Side-chain edits in a minibinder directed at a WbuC family cupin protein

The site on this Escherichia WbuC family cupin fold metalloprotein posed a mixed chemical problem. Hydrophobic side chains on its strands and N-terminal segment lay among charged residues, so a binder had to bury the former while accommodating the latter. The starting 74-residue minibinder approached them with a helix, two strands and adjoining loops. All structures and binding effects were computed, and none was tested by experiment.

Target sequence: MKDNLSFSKLISEAEINSRNRSHLNLHESFSDPIQKTLICCCSNTYIPPHYHKFAHQSELFIRLKGCFSLLIFSVDGVLTRRITIDEENPLYEIKPGVIHTVVALDRHNILLEIKRGPYVESEAKNFPDWVTLENSDNQLDLERLRTLKVGDKLS

Starting binder sequence: GDDDDDVAISKEMAEMALEALEDLKELVKKNNDDDDEDVEIWIRFDEGTNKLSVKTRYRRRRRGDDDDDDDDDD

This is the structural model for those sequences.
């Protein structure tokens, strides 16, 4: 498993994937105390806003390639923060319950996502009711995320 | 270390991140042969401020051999 890491392969997989992204778990099992995942996004990747509800579910995003906008929302869908994650500011810790998503800004972008283990089935993403889920036609949803300003409501 | 909340990652998360990044750095070095580019990861951790810095550098393989991948199958 560890010998399968290739950033160019991860990028190639993201380009052909129907959701325009790829991931690779670097931890060996869901019981590992450190869960670590590489996530590759293209400029057309749509990730719906979501949150994690349990108190131990902090996440740390670490930029390895490219550039991301991290968007943070209120419970009613107002954009409250837009944070650039790039070479100059590559780290951001997201606390449990915070509704967020990322928008990839370059052609190829890679994050390392770190979460406290063990993985628990209840760690499934939770989506506010104003969120458009992934489907075959999210281009307008993505464009909305790109242009939304702090203080605007997504829906 | 002032009233700055933009650098606040928890100490436990910083320790987890450092371990994960060191492991990734080693993995990347072992697997660079599969990439068009060599990937280097630079990690700096300041224990006094609990500040973690990460930089990633990508270097192209410029050997003048576009298709010379040692296509042997011995």

Each design was made from the current lead, initially the starting binder, and compared with it. Residues belong to the binder unless identified as the target's.

(1) E12K and A17N changed the helix, where E12 formed a salt bridge with target R116 and A17 grazed target L60, I62 and I114. Following these edits, the complex showed severely impaired predicted binding, and both were discarded. No reliable binding pose emerged. Lysine could have repelled the arginine, and asparagine could have crowded a nonpolar patch, but the effects were not separable.

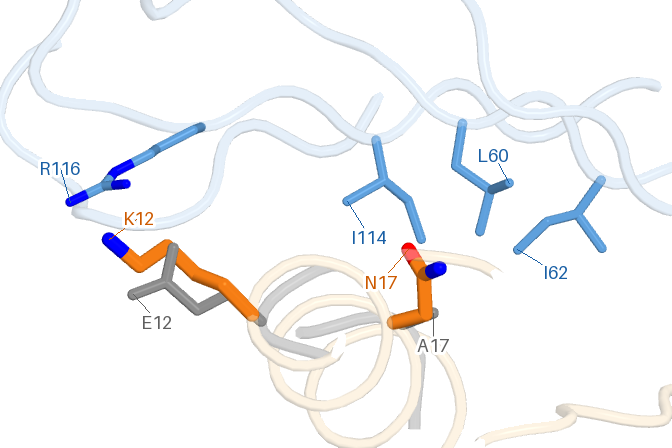
A17N and E12K near target L60, I62, I114 and R116, with old side chains in gray, new ones in orange and target residues in blue. Here and below, any dashes link polar atoms that lie close in one sampled model; only those that persist from model to model count as bonds in the text.

(2) A17V was paired with E19R, which replaced a helix glutamate resting against target I34. The comparison flagged a large drop in predicted affinity, and the pair was dropped. V17 packed against target I114, while R19 made no lasting contact. M13 lost target L60 and L21 lost target L112, suggesting that valine propped the helix away from the surface, although E19R may have contributed.

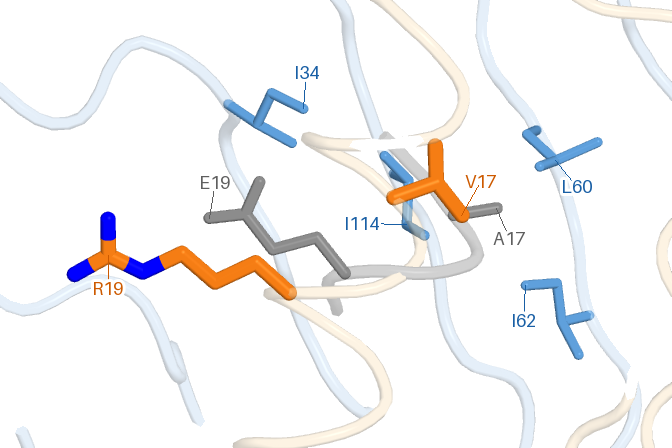
A17V and E19R with target I34, L60, I62 and I114.

(3) T56F replaced a threonine in the second strand that packed against target L64 and hydrogen-bonded to its backbone. This design was predicted to bind about as tightly as the current lead and was not kept. F56 reached target F7, L64 and K65, but the pose shifted. V54 left target I62, and D35 lost hydrogen bonds to target S6 and S8, which probably offset the added packing.

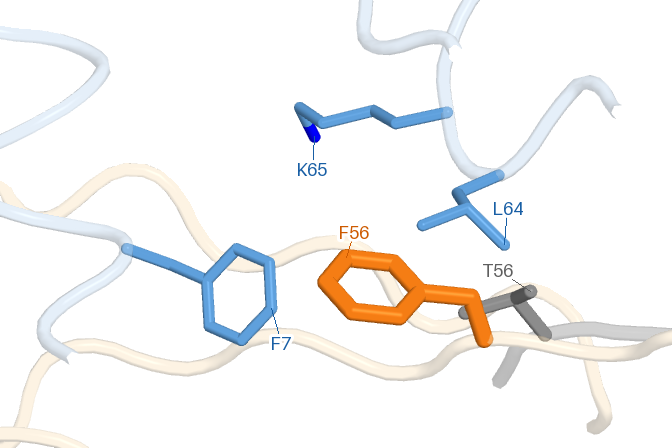
T56F with target F7, L64 and K65.

(4) T56V exchanged the hydroxyl of that threonine, which bonded to the target L64 backbone, for a methyl group. Set against the current lead, the variant was superior in predicted binding and became the new lead. V56 still packed against target L64, and N31 gained a hydrogen bond to the backbone of target D3. A nonpolar side chain of threonine's shape, well suited to a strand, apparently outweighed the lost bond.

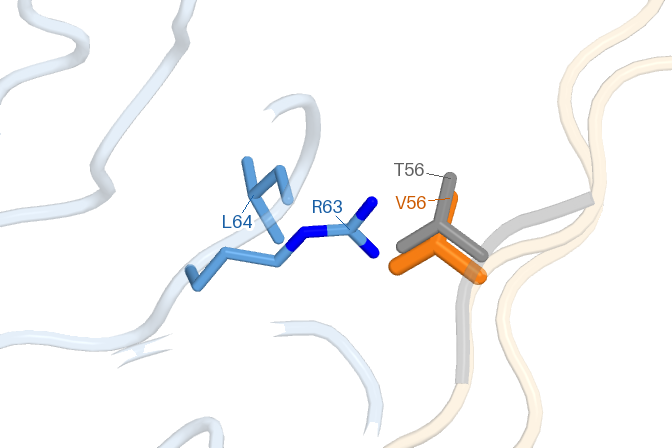
T56V with target R63 and L64.

(5) L24F enlarged a helix residue that lay against target L38 and L64. The edit appeared to hurt modelled binding and was not retained. F24 kept both partners and added target L5, F7 and L26, but V28 lost target F7. The ring may have disturbed neighboring packing at a cost greater than its new contacts repaid.

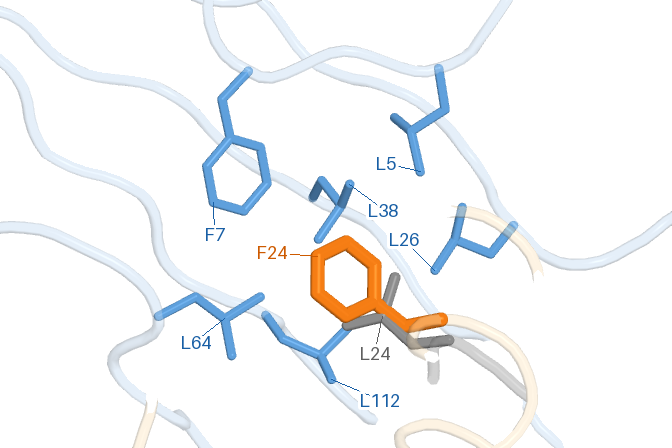
L24F with target L5, F7, L26, L38, L64 and L112.

(6) A17I was combined with Y58D. A17 had lightly touched target L60, I62 and I114, while Y58, in the second strand, packed against target F7, L64 and K65 and hydrogen-bonded to the L64 backbone. Predicted binding was greatly impaired, and neither edit was kept. The complex could not be modelled with confidence. Crowding at position 17 and a charge replacing the aromatic ring were both plausible causes.

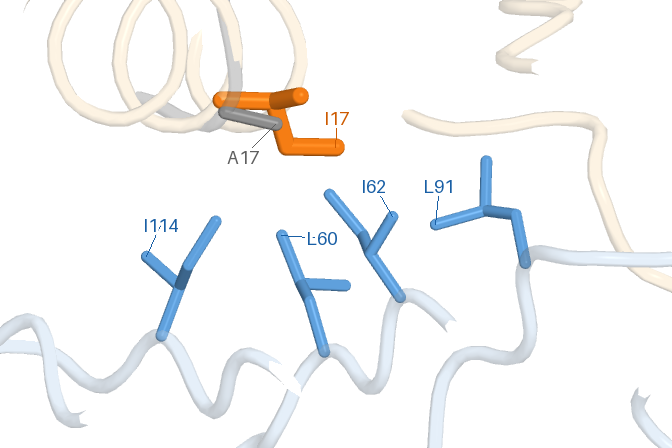
A17I with target L60, I62, L91 and I114.

(7) Y58L removed the same tyrosine from its place against target F7, L64 and K65. Computed affinity went down, so the current lead stood. L58 still touched target F7 and K65 but lost both the packing and the hydrogen bond with target L64. Hydrophobicity alone seemed insufficient without tyrosine's reach and hydroxyl.

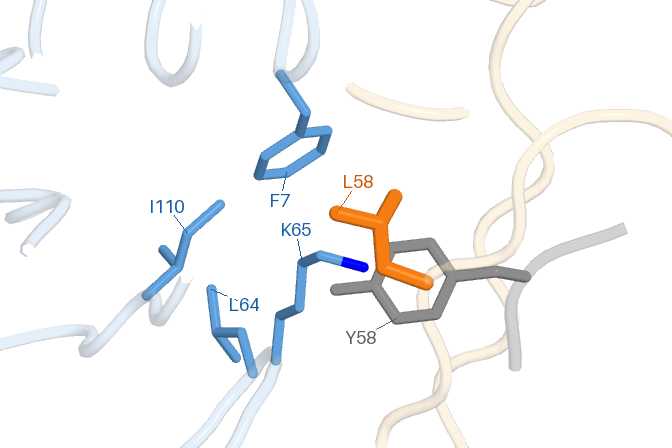
Y58L with target F7, L64, K65 and I110.

(8) D4N neutralized an N-terminal loop residue with no stable target contact. The design was expected to bind much like the current lead and was set aside. The asparagine also stayed clear of the target, which likely explained the neutral result. Hydrogen bonds from S10 to target E93 and from N31 to target D3 disappeared without evident cost.

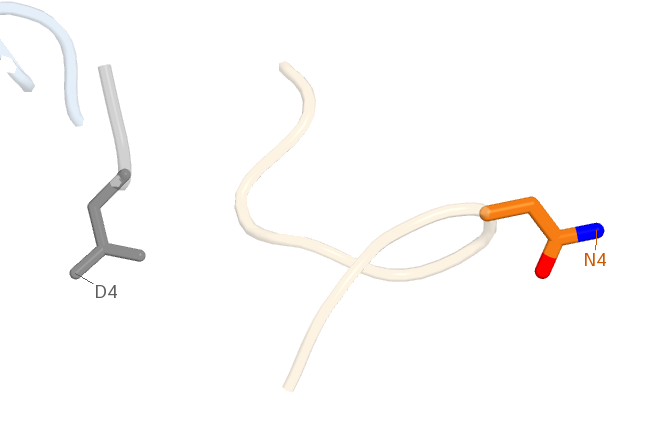
D4N, with the old binder laid onto the new pose and no target residue close enough to draw.

(9) D5E lengthened a loop residue that had no persistent partner, and E12D shortened the one paired with target R116. The variant was indistinguishable from the current lead in predicted binding and was not adopted. E5 only brushed target R81, and D12 preserved the salt bridge. Charge seemed to matter more than length at position 12.

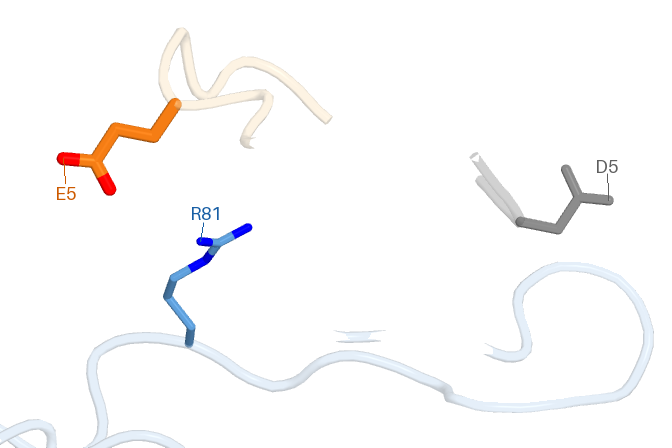
D5E near target R81, with the old binder laid onto the new pose.

(10) D23V replaced a helix aspartate that formed a salt bridge with target K36. The edit appeared neutral for modelled binding and was not carried forward. V23 packed against the lysine instead, while L24 gained target L26 and L27 gained target L5. Nonpolar contact may have compensated for the lost ion pair.

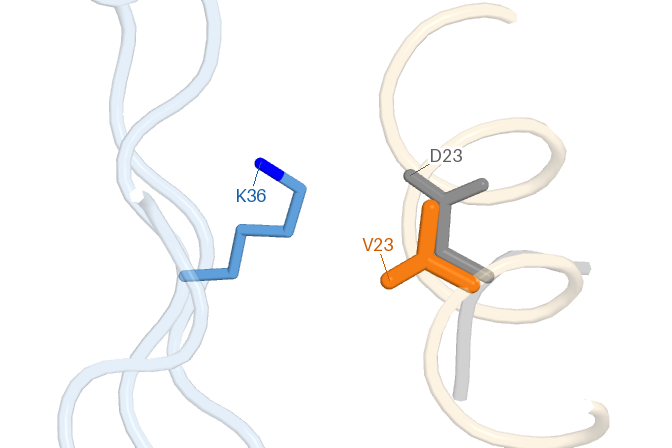
D23V with target K36.

(11) I9V trimmed a loop residue that touched target L60 and E93. Following the edit, predicted binding was essentially unchanged, and isoleucine was kept. V9 retained only target L60, suggesting that its contact with target E93 had contributed little.

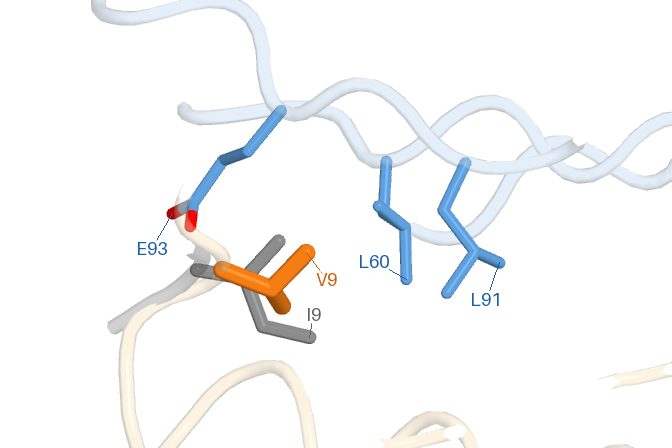
I9V with target L60, L91 and E93.

(12) A17G removed the methyl group that grazed target L60, I62 and I114. Predicted affinity rose, and this design became the current lead. G17 remained in light contact with the same residues. I9 gained target L91 and V54 gained target P90, although L24 lost target L38 and V28 lost target F7. Glycine usually destabilizes a helix, but here it may have allowed closer seating, consistent with the poor predictions for every design carrying a larger residue at position 17.

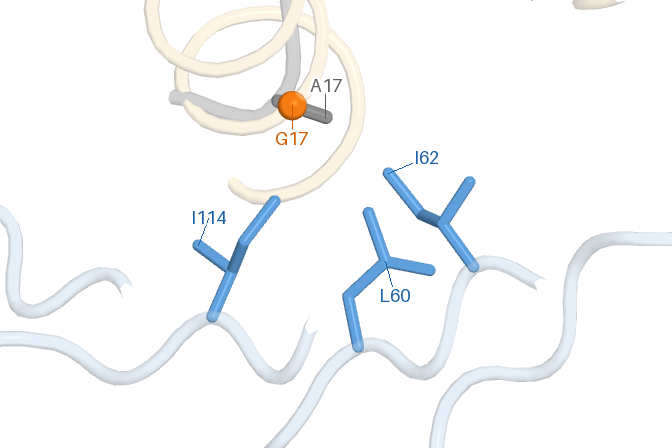
A17G with target L60, I62 and I114.

(13) N31L and D36K altered the loop after the helix, where N31 lay against target L5 and D36 skimmed target S8. The design was predicted to bind more tightly, and both edits entered the current lead. L31 packed against target L5, whereas K36 of the binder had no steady partner. V28 regained target F7, the K30 backbone hydrogen-bonded to target N4, and N32 paired its backbone with that of target L5. Leucine may have settled the loop, though lysine could also have helped by easing repulsion within this acidic stretch.

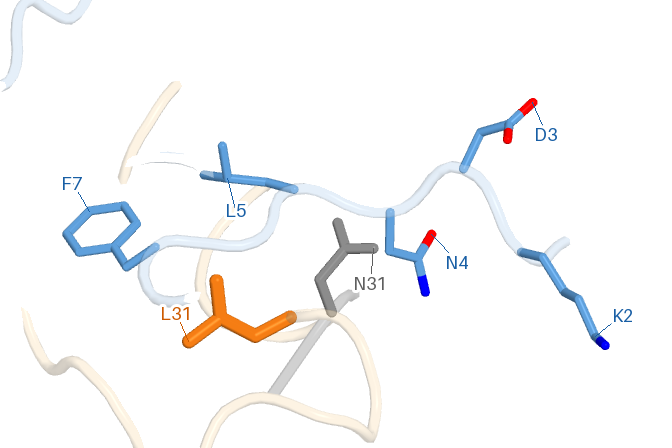
N31L with target K2, D3, N4, L5 and F7.

(14) N32K replaced the loop asparagine that touched target N4 and S6 and shared a backbone hydrogen bond with target L5. Against the current lead, its computed binding was inferior, and it was discarded. K32 made no lasting contact, K30 lost its bond to target N4, and D35 lost target S6. Asparagine probably supported a loop shape that lysine did not.

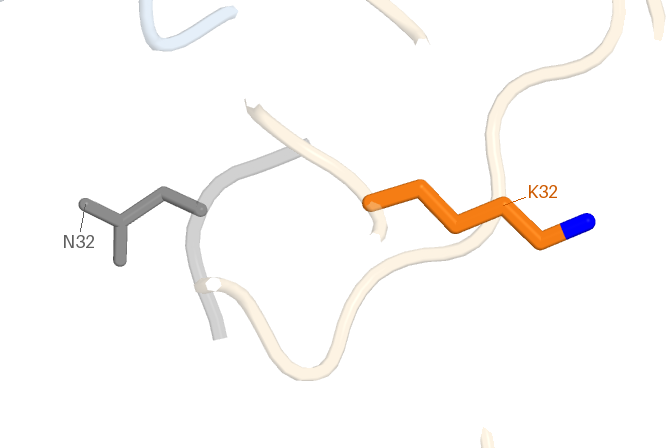
N32K, with the old binder laid onto the new pose and no target residue near enough to draw.

(15) V56A shortened the strand residue lying against target L64. The edit appeared to weaken modelled binding, so valine stayed. A56 still touched target L64, and its backbone hydrogen-bonded to target R63, but V28 lost target F7 and L31 lost target L5. Alanine was probably too small to support the surrounding packing.

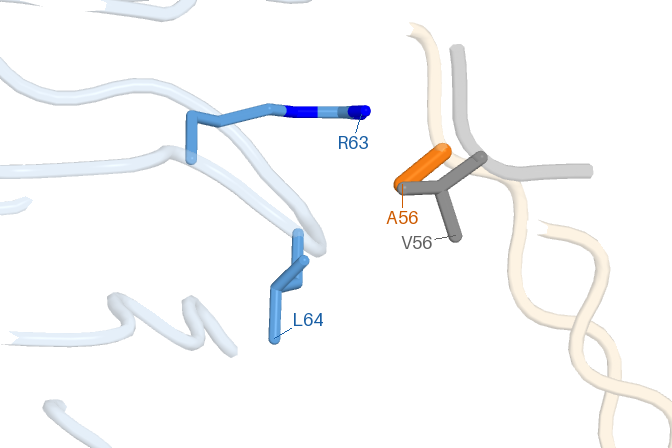
V56A with target R63 and L64.

(16) L24F was combined with L31A, replacing leucines that contacted target L64 and L5, respectively. Following these edits, the complex showed impaired predicted binding, and neither was kept. F24 again spread across target L5, F7, L26, L38 and L64, and V28 again lost target F7. A31 scarcely reached target L5, and the backbone bonds of K30 and N32 disappeared. Because L24F had been unfavorable alone, the cost of L31A remained uncertain.

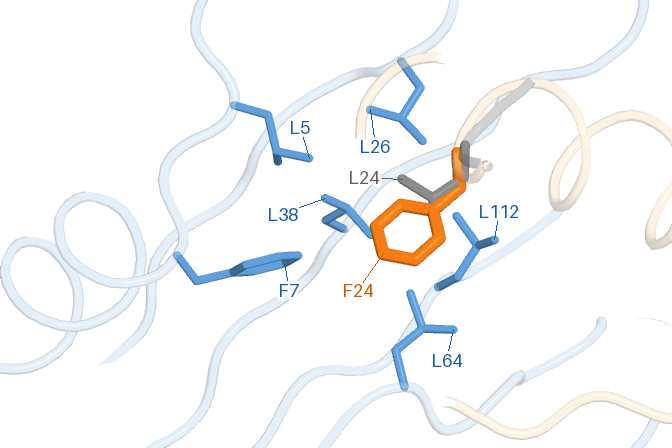
L24F with target L5, F7, L26, L38, L64 and L112.

The best design overall was design 13, carrying A17G, N31L, D36K and T56V. Its interface was modelled with confidence, and its predicted binding was far better than that of the starting binder.

Final binder sequence: GDDDDDVAISKEMAEMGLEALEDLKELVKKLNDDDKEDVEIWIRFDEGTNKLSVKVRYRRRRRGDDDDDDDDDD

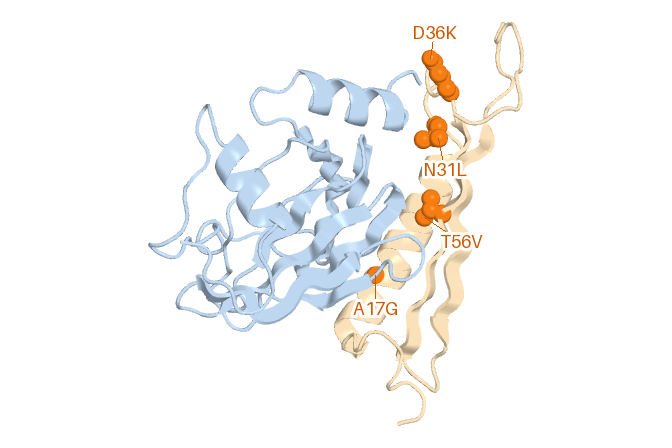
The final complex, with the target in pale blue, the binder in pale orange and side chains that differ from the start as orange spheres.

The predictions favored a closely fitted hydrophobic face with polar contacts at its edges. On the helix, M13, M16, A20 and L21 covered target L60, I62 and I114, although these binder positions were never varied. Glycine was preferred at position 17, and leucine over phenylalanine at position 24. An acidic residue at position 12 paired with target R116, while position 23 accepted aspartate or valine beside target K36. On the second strand, L52 and V54 covered target L91, and target L64 was best served by valine at position 56 and tyrosine at position 58. Along the target's N-terminal segment, the favored loop combined L31, introduced together with D36K, with the hydrogen bonding of N32 and D35.

The predictions argued against enlarging positions 17 or 24, shrinking positions 56 or 58, and placing lysine at position 32. Reversing the charge at position 12 was also suspect, though never tested alone. Throughout, extra contacts from one side chain offered little when its neighbors lost theirs.